Substitutions in a minibinder against FlgC

The starting design was a 94-residue minibinder modelled with its second and fourth helices lying against a mostly helical surface of the flagellar basal-body rod protein FlgC from Planctomycetota. Every structure and outcome here came from computational prediction, with nothing measured in an assay.

Target sequence: MSNINSISSVDIAVSGLQAQAARMNVIANNIANAQTTDKGDGTAFRRLELALSAGEGELGGVEIGDPIADTTTPLQRVMMAGHPDADKDGYVTMPNVSVPVEMMSMVSATRAYQASAAVLKRFQDISNTTLELLR

Starting binder sequence: SLEEAVKILKEVLKGDPKDADDKVLTLLITKFIIVALISIDDKDKYKEMLQNIKAVLDVMKKKGVDPIIYESFKEEFQMLKDLFKELFGEVFHD

A model of the two together, with the target as the first chain:
Amino acid sequence: MSNINSISSVDIAVSGLQAQAARMNVIANNIANAQTTDKGDGTAFRRLELALSAGEGELGGVEIGDPIADTTTPLQRVMMAGHPDADKDGYVTMPNVSVPVEMMSMVSATRAYQASAAVLKRFQDISNTTLELLR
Amino acid sequence: SLEEAVKILKEVLKGDPKDADDKVLTLLITKFIIVALISIDDKDKYKEMLQNIKAVLDVMKKKGVDPIIYESFKEEFQMLKDLFKELFGEVFHD
Repeated sequence: MSNINSISSVDIAVSGLQAQAARMNVIANNIANAQTTDKGDGTAFRRLELALSAGEGELGGVEIGDPIADTTTPLQRVMMAGHPDADKDGYVTMPNVSVPVEMMSMVSATRAYQASAAVLKRFQDISNTTLELLR
Repeated sequence: SLEEAVKILKEVLKGDPKDADDKVLTLLITKFIIVALISIDDKDKYKEMLQNIKAVLDVMKKKGVDPIIYESFKEEFQMLKDLFKELFGEVFHD
């Protein structure tokens, strides 16, 4: 039972680390595009969210879906007459990205990763010691 | 890929910091942070990523990027240095 529980804990920690790394990439993309008024199709960039779900495999874990756009938070229109992306009334549609909020989410993701990485490292050290004793 | 990120960093370091693209700097430093974090069993790779992160921070400071972005990544760098000491028992010197 303890070996099975230990294997499950390592697999869950690894999938959580992968989820946090994917989350950090999405957050970085949002920050990088916080001022992208035309993402190449004539529309402003929309904040992306990572879709995460509980794994359905034998041992569980986290499944990582494709990033999805946040279509519920409204975009703001800002007067910028003369801007290349301004409409006929002089307004530019801006991304729904808050840099301070995205940066707080980045810090949170890094701290979650750091905690899981420390736990995984300790499990790896225990496993390596056991293998050396069996040699 | 990490190879592409390193090539981009080299090009950024050859240029004037004021000409660097804020989008590129943000994506670049995040890539190095992630590679550091997945390198918990490779001290040399982790240390190399800390050096790359520091280099991007120096460019961000010289360019004068948004202080919220700069200070937040500086905090991330400090957390990664603390983790480096915890994992490997060595202090990273800037």

On binder helix 2, Lys23, Thr26, Leu27, Thr30, Ile34 and Leu37 followed the target from Thr36 back to Met24. Helix 4, from Ile68 to Leu87, ran along a second target stretch between Val99 and Arg122. Each variant was compared with the baseline, the best design up to that point.

The first variant combined Leu27Ala and Glu76Tyr. Leu27 had rested on target Ala28 and Ala32, while Glu76 had hydrogen-bonded to target Thr110 and the backbone of Val107. The pair scored below the baseline and was dropped. No reliable pose emerged, so the cost of shrinking one side chain could not be separated from that of enlarging the other.

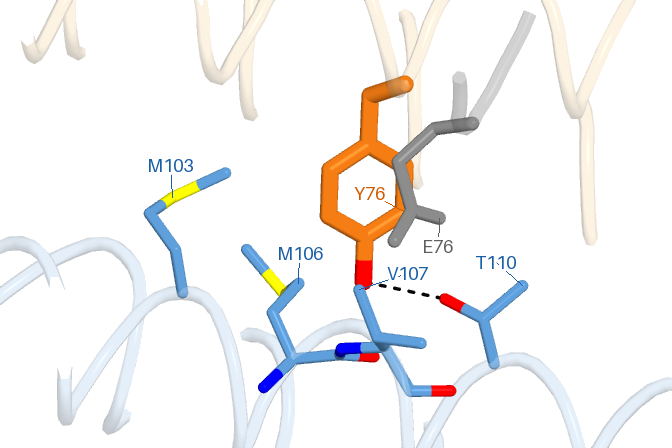
Glu76Tyr beside target Met103, Met106, Val107 and Thr110, with the old side chain gray, the new one orange and target residues blue. Each close-up shows one of several predicted models, with close polar atoms joined by dashes; the description keeps to bonds found in a majority of the models.

Leu27Pro came with Leu83Val, replacing the leucine on target Ala28 and Ala32 and the one on target Gln114. This was predicted to be harmful, and the binder could not be placed with confidence. Proline interrupts helical hydrogen bonding and valine favors helices less than leucine does, so either might have unsettled a contact helix.

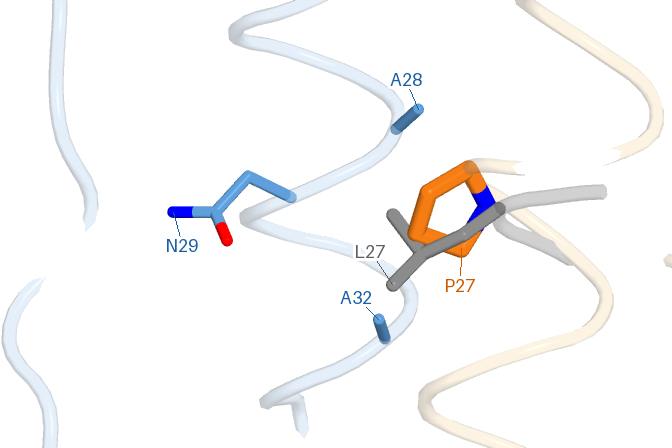
Leu27Pro near target Ala28, Asn29 and Ala32.

Leu27Phe put an aromatic ring at the position facing the same two alanines, while Asp66Glu lengthened a loop residue that had grazed target Val99. The variant scored below the baseline. Without a dependable pose, there were no contacts to explain why.

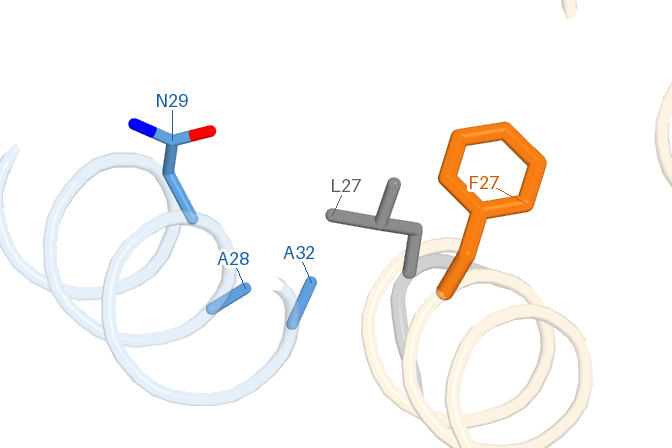
Leu27Phe with target Ala28, Asn29 and Ala32.

Next came Thr30Trp and Glu86Asn. Thr30 had sat against target Ala28, and Glu86 had formed a salt bridge with target Arg122. Together they were predicted to be harmful, leaving the placement uncertain. Tryptophan may have been too large for the space, though losing the charge pair could also have mattered.

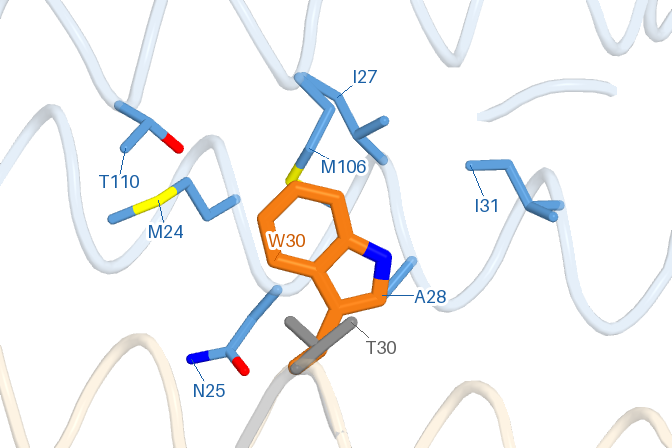
Thr30Trp laid onto the earlier pose, among target Met24, Ala28, Ile31, Met106 and Thr110.

Ile38Ala trimmed a side chain that had only brushed target Tyr113, and Glu76Gln removed the charge from the residue on target Val107 and Thr110. This variant scored above the baseline, and both substitutions were carried forward. Gln76 kept the packing and the hydrogen bond to Thr110 but lost the bond to the Val107 backbone. Binder Leu37 traded target Met24 for Gln114. Either the neutral amide or slight repacking around Ala38 could have accounted for the gain.

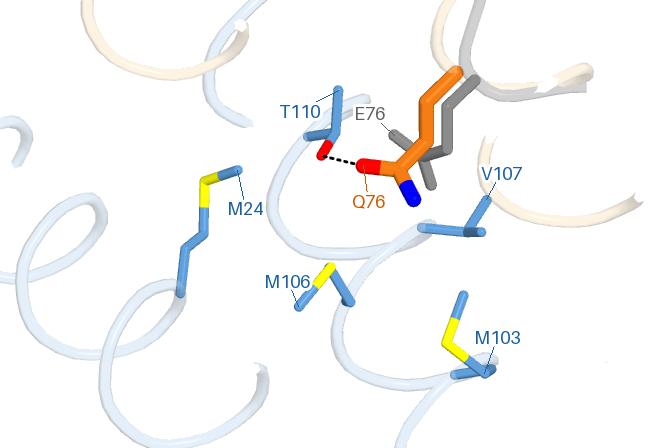
Glu76Gln among target Met24, Met103, Met106, Val107 and Thr110.

Leu37Thr and Glu86Trp then altered the leucine lying on target Tyr113 and Gln114 and the glutamate paired with target Arg122. The result scored far below the baseline and gave no trustworthy pose. Threonine probably lacked the nonpolar reach of leucine, and tryptophan could not form the salt bridge, but their shares of the loss were unknown.

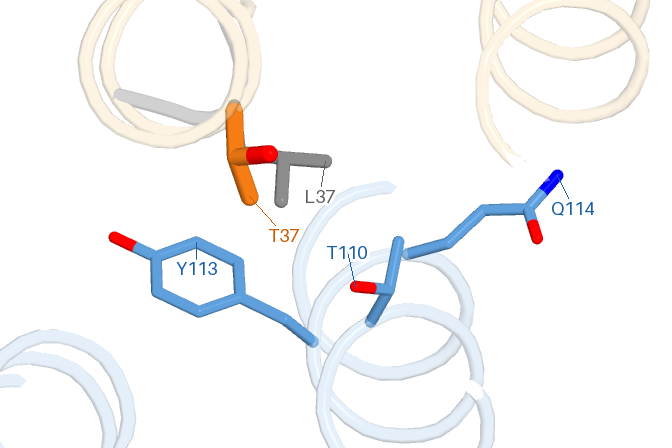
Leu37Thr superposed on the earlier pose, with target Thr110, Tyr113 and Gln114.

Ser72Gly and Gln76Ile changed neighboring turns of helix 4, where Ser72 had touched target Met103 and Gln76 had met target Val107 and Thr110. The combination scored far above the baseline and replaced it. Gly72 only skimmed Met103 and Val107, while Ile76 gave up the hydrogen bond and packed against target Met106, Val107 and Thr110. Binder Thr26 also gained target Ala32, and binder Ile68 gained target Val99. Removing the side chain at 72 may have let the helices settle closer, with isoleucine fitting the largely nonpolar patch, although neither change was tested alone.

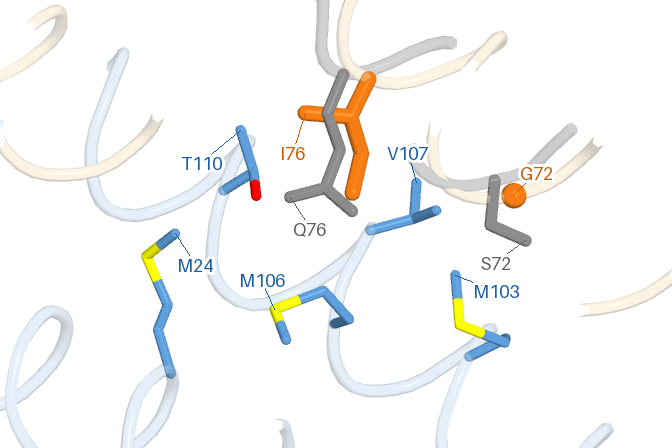
Gln76Ile and Ser72Gly facing target Met24, Met103, Met106, Val107 and Thr110.

Gly72Asp and Leu87Gln replaced two residues in light contact, the glycine with target Met103 and Val107 and the leucine with target Lys121. They were predicted to be very harmful, and no convincing pose was found. Forcing a carboxylate against methionine in a tight space was a plausible cause, though Gln87 may have contributed.

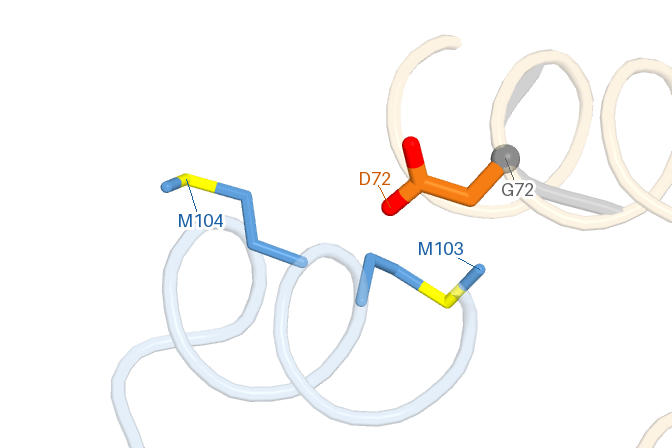
Gly72Asp laid onto the earlier pose, next to target Met103 and Met104.

Thr26Ile was paired with Ile68Glu. Thr26 had contacted target Ala28, Ile31 and Ala32, and Ile68 had covered target Val99, Pro100 and Met103. The variant scored about level with the baseline, which stayed in place. Ile26 kept the same partners, whereas Glu68 retained only Pro100. Both changes may have been neutral, or a gain at one may have offset a loss at the other.

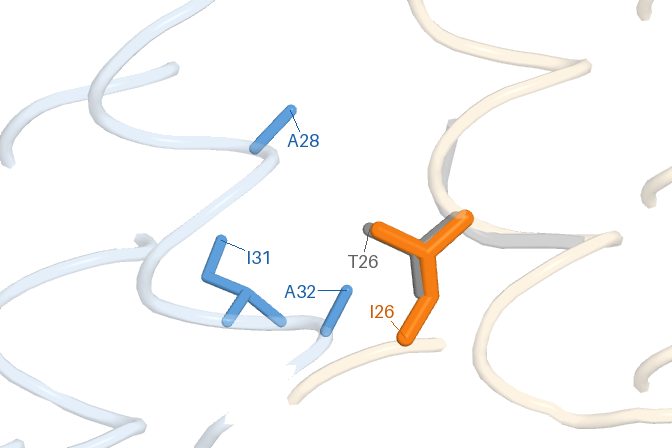
Thr26Ile against target Ala28, Ile31 and Ala32.

Ile69Phe and Leu80Tyr introduced two aromatic rings. Ile69 had lain against target Ile31 and Val99, and Leu80 had made only glancing contact with target Thr110 and Gln114. This variant scored far below the baseline. Phe69 kept its partners and Tyr80 packed against Thr110, but binder Leu27, Ile68 and Phe73 lost target Ala28, Met103 and Met106, respectively. The added bulk seemed to have propped the surfaces apart.

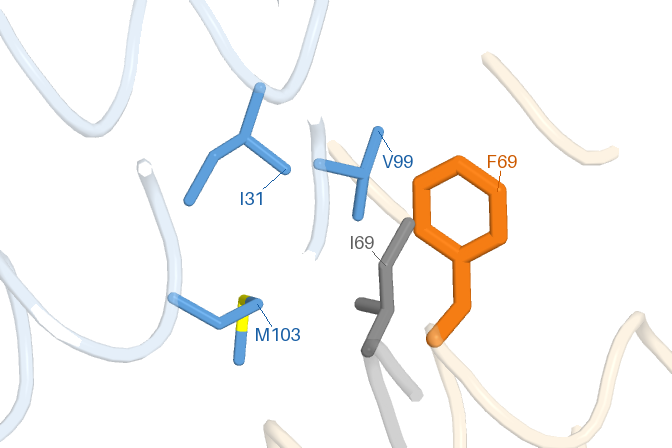
Ile69Phe amid target Ile31, Val99 and Met103.

Thr26Ile was tried again, now with Leu83Glu. The threonine had faced target Ala28, Ile31 and Ala32, and the leucine had leaned on target Gln114. The pair was predicted to be helpful and became part of the baseline. Both new residues kept those partners, while binder Leu37 gained target Thr110 and binder Ile68 lost target Met103. Isoleucine plausibly suited its nonpolar neighbors and glutamate the polar Gln114, but neither effect was isolated.

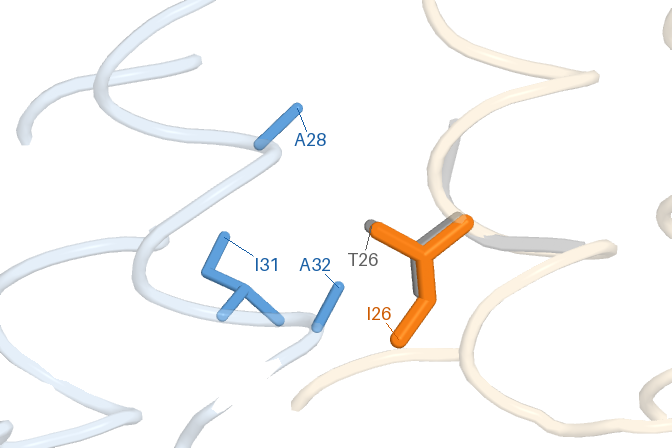
Thr26Ile and the surrounding target Ala28, Ile31 and Ala32.

Leu27His and Ile76Glu made two nonpolar positions polar. Leu27 had rested on target Ala28 and Ala32, and Ile76 on target Met106 and Val107. The change was predicted to be harmless, with no real gain, and was not kept. His27 moved to target Asn29, and Glu76 preserved the packing while hydrogen-bonding to target Thr110 and the Val107 backbone. Binder Lys23 gained a hydrogen bond to target Asn33, and binder Met79 lost its backbone bond to target Gln114. The tolerance of glutamate suggested that the earlier large gain had not depended on isoleucine alone.

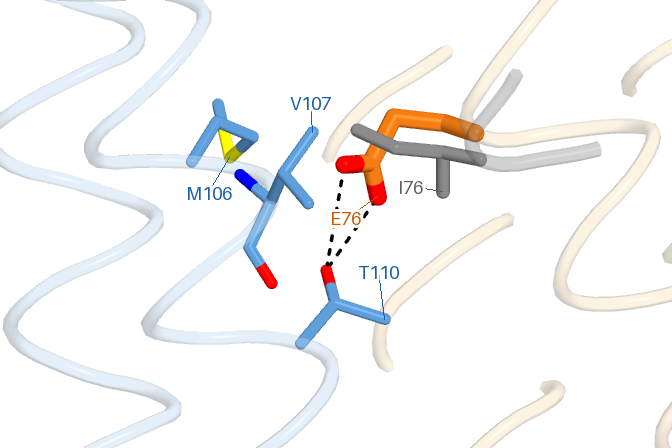
Ile76Glu beside target Met106, Val107 and Thr110.

Ile40Tyr and Ile68Trp enlarged residues at opposite ends of the interface, where loop residue Ile40 had touched target Lys121 and Ile68 had touched target Val99 and Pro100. The variant scored much like the baseline and was set aside. Tyr40 spread over target Ala117, Leu120 and Lys121, while Trp68 held only Pro100. These edge positions probably had room for rings without much to gain from them.

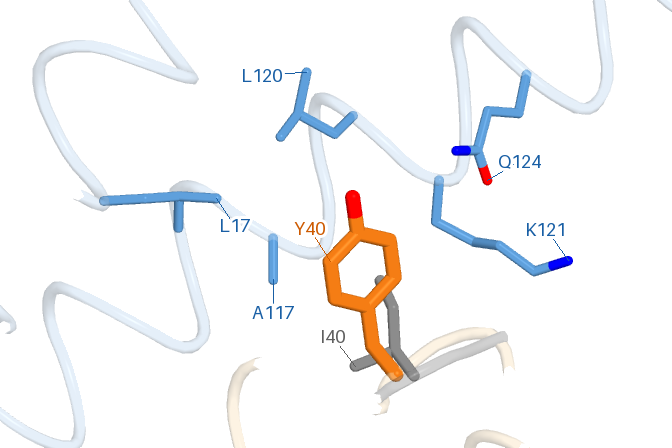
Ile40Tyr near target Ala117, Leu120 and Lys121.

Leu27Lys and Ile68Glu placed charges where leucine had met target Ala28 and Ala32 and isoleucine had met target Val99 and Pro100. They were predicted to be harmless but no better, so the baseline stood. Lys27 just reached target Asn29, Glu68 stayed on Pro100, and binder Lys23 again hydrogen-bonded to target Asn33. The lost packing appeared dispensable in this background, perhaps because the new bond compensated.

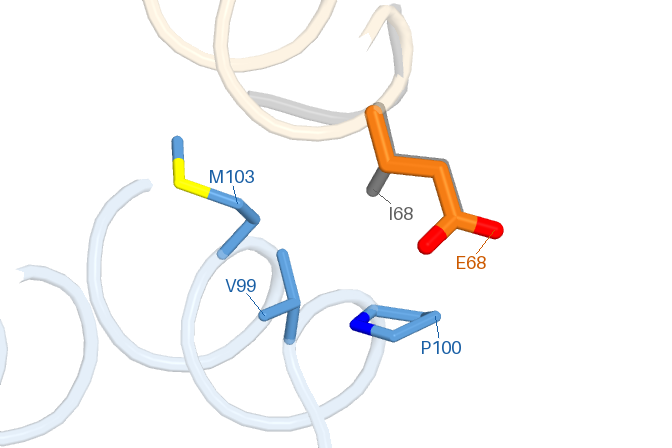
Ile68Glu alongside target Val99, Pro100 and Met103.

Phe73Arg and Glu83Gln replaced the ring lying on target Met103 and Met106 and the glutamate on target Gln114. The variant scored far below the baseline, and its pose shifted. Arg73 scarcely reached Met106, and Gln83 had no consistent target contact. Exchanging an aromatic ring for a charge against two methionines was the likelier cause, although the change at 83 could not be excluded.

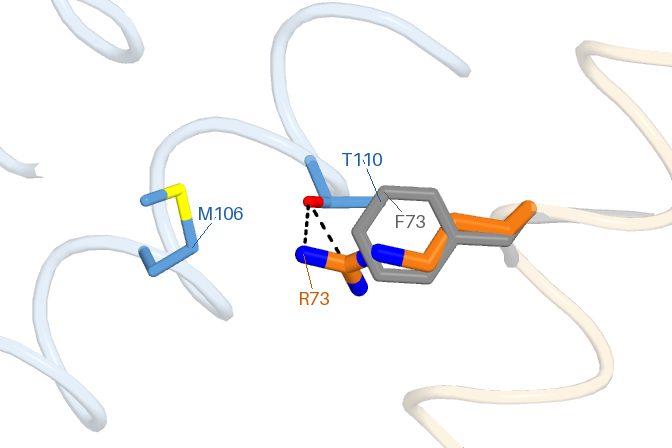
Phe73Arg with target Met106 and Thr110, the old binder laid onto the new pose.

Leu37Arg was combined with Ile69Met. Leu37 had bridged target Met24, Thr110, Tyr113 and Gln114, and Ile69 had bridged target Ile31 and Val99. The substitutions were predicted to be harmful. Arg37 kept only Tyr113 and Gln114, and Met69 only Ile31, while binder Ile68 lost target Val99 and binder Met79 lost target Val107. Neither new residue spanned both target stretches, which may explain the decline.

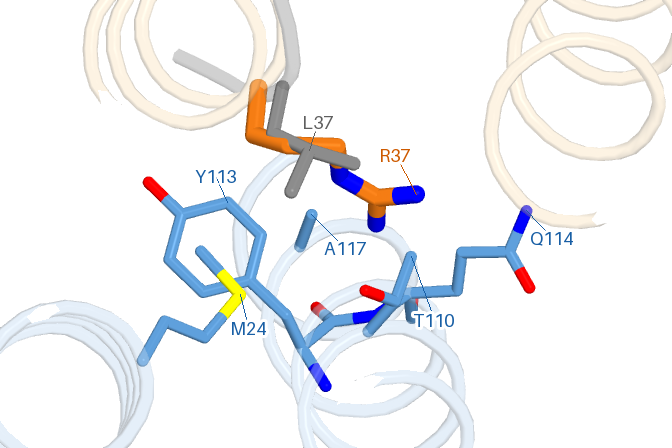
Leu37Arg among target Met24, Thr110, Tyr113, Gln114 and Ala117.

The best design overall carried Thr26Ile, Ile38Ala, Ser72Gly, Glu76Ile (by way of glutamine) and Leu83Glu. It scored far above the start, and its interface was predicted with confidence.

Final binder sequence: SLEEAVKILKEVLKGDPKDADDKVLILLITKFIIVALASIDDKDKYKEMLQNIKAVLDVMKKKGVDPIIYEGFKEIFQMLKDEFKELFGEVFHD

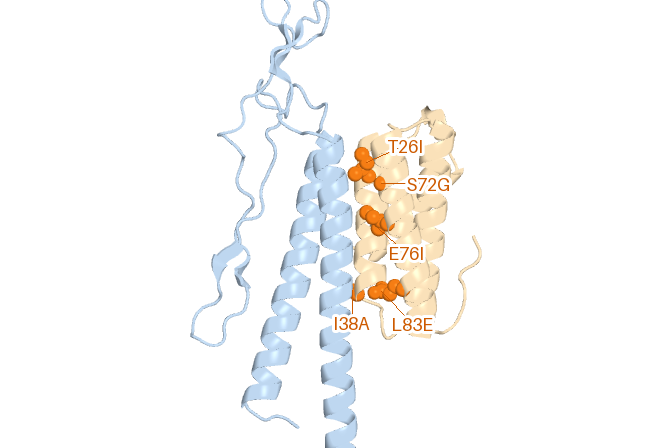
The whole final complex, with the target pale blue, the binder pale orange and side chains that differ from the start as orange spheres.

The predictions favored two binder helices fitted closely to a largely nonpolar FlgC surface, though paired substitutions left each position's role an inference. On helix 2, they favored Ile26 and a compact Thr30 around target Ala28, Ile34 on target Met24, and Leu37 reaching from Met24 to Tyr113, with Lys23 hydrogen-bonded to target Thr36. On helix 4, they favored Ile69 between target Ile31 and Val99, glycine at 72, and Phe73 on target Met103 and Met106. Position 76 accepted either nonpolar isoleucine or hydrogen-bonding glutamate against target Val107, and glutamate at 83 suited target Gln114.

Binder positions 40 and 68 were permissive, as was 27 toward histidine or lysine in the improved background. The predictions disfavored variants with aromatic bulk at 27, 30, 69, 76 or 80, a charge at 72 or 73, a polar residue at 37, proline within a contact helix, or a replacement for Glu86.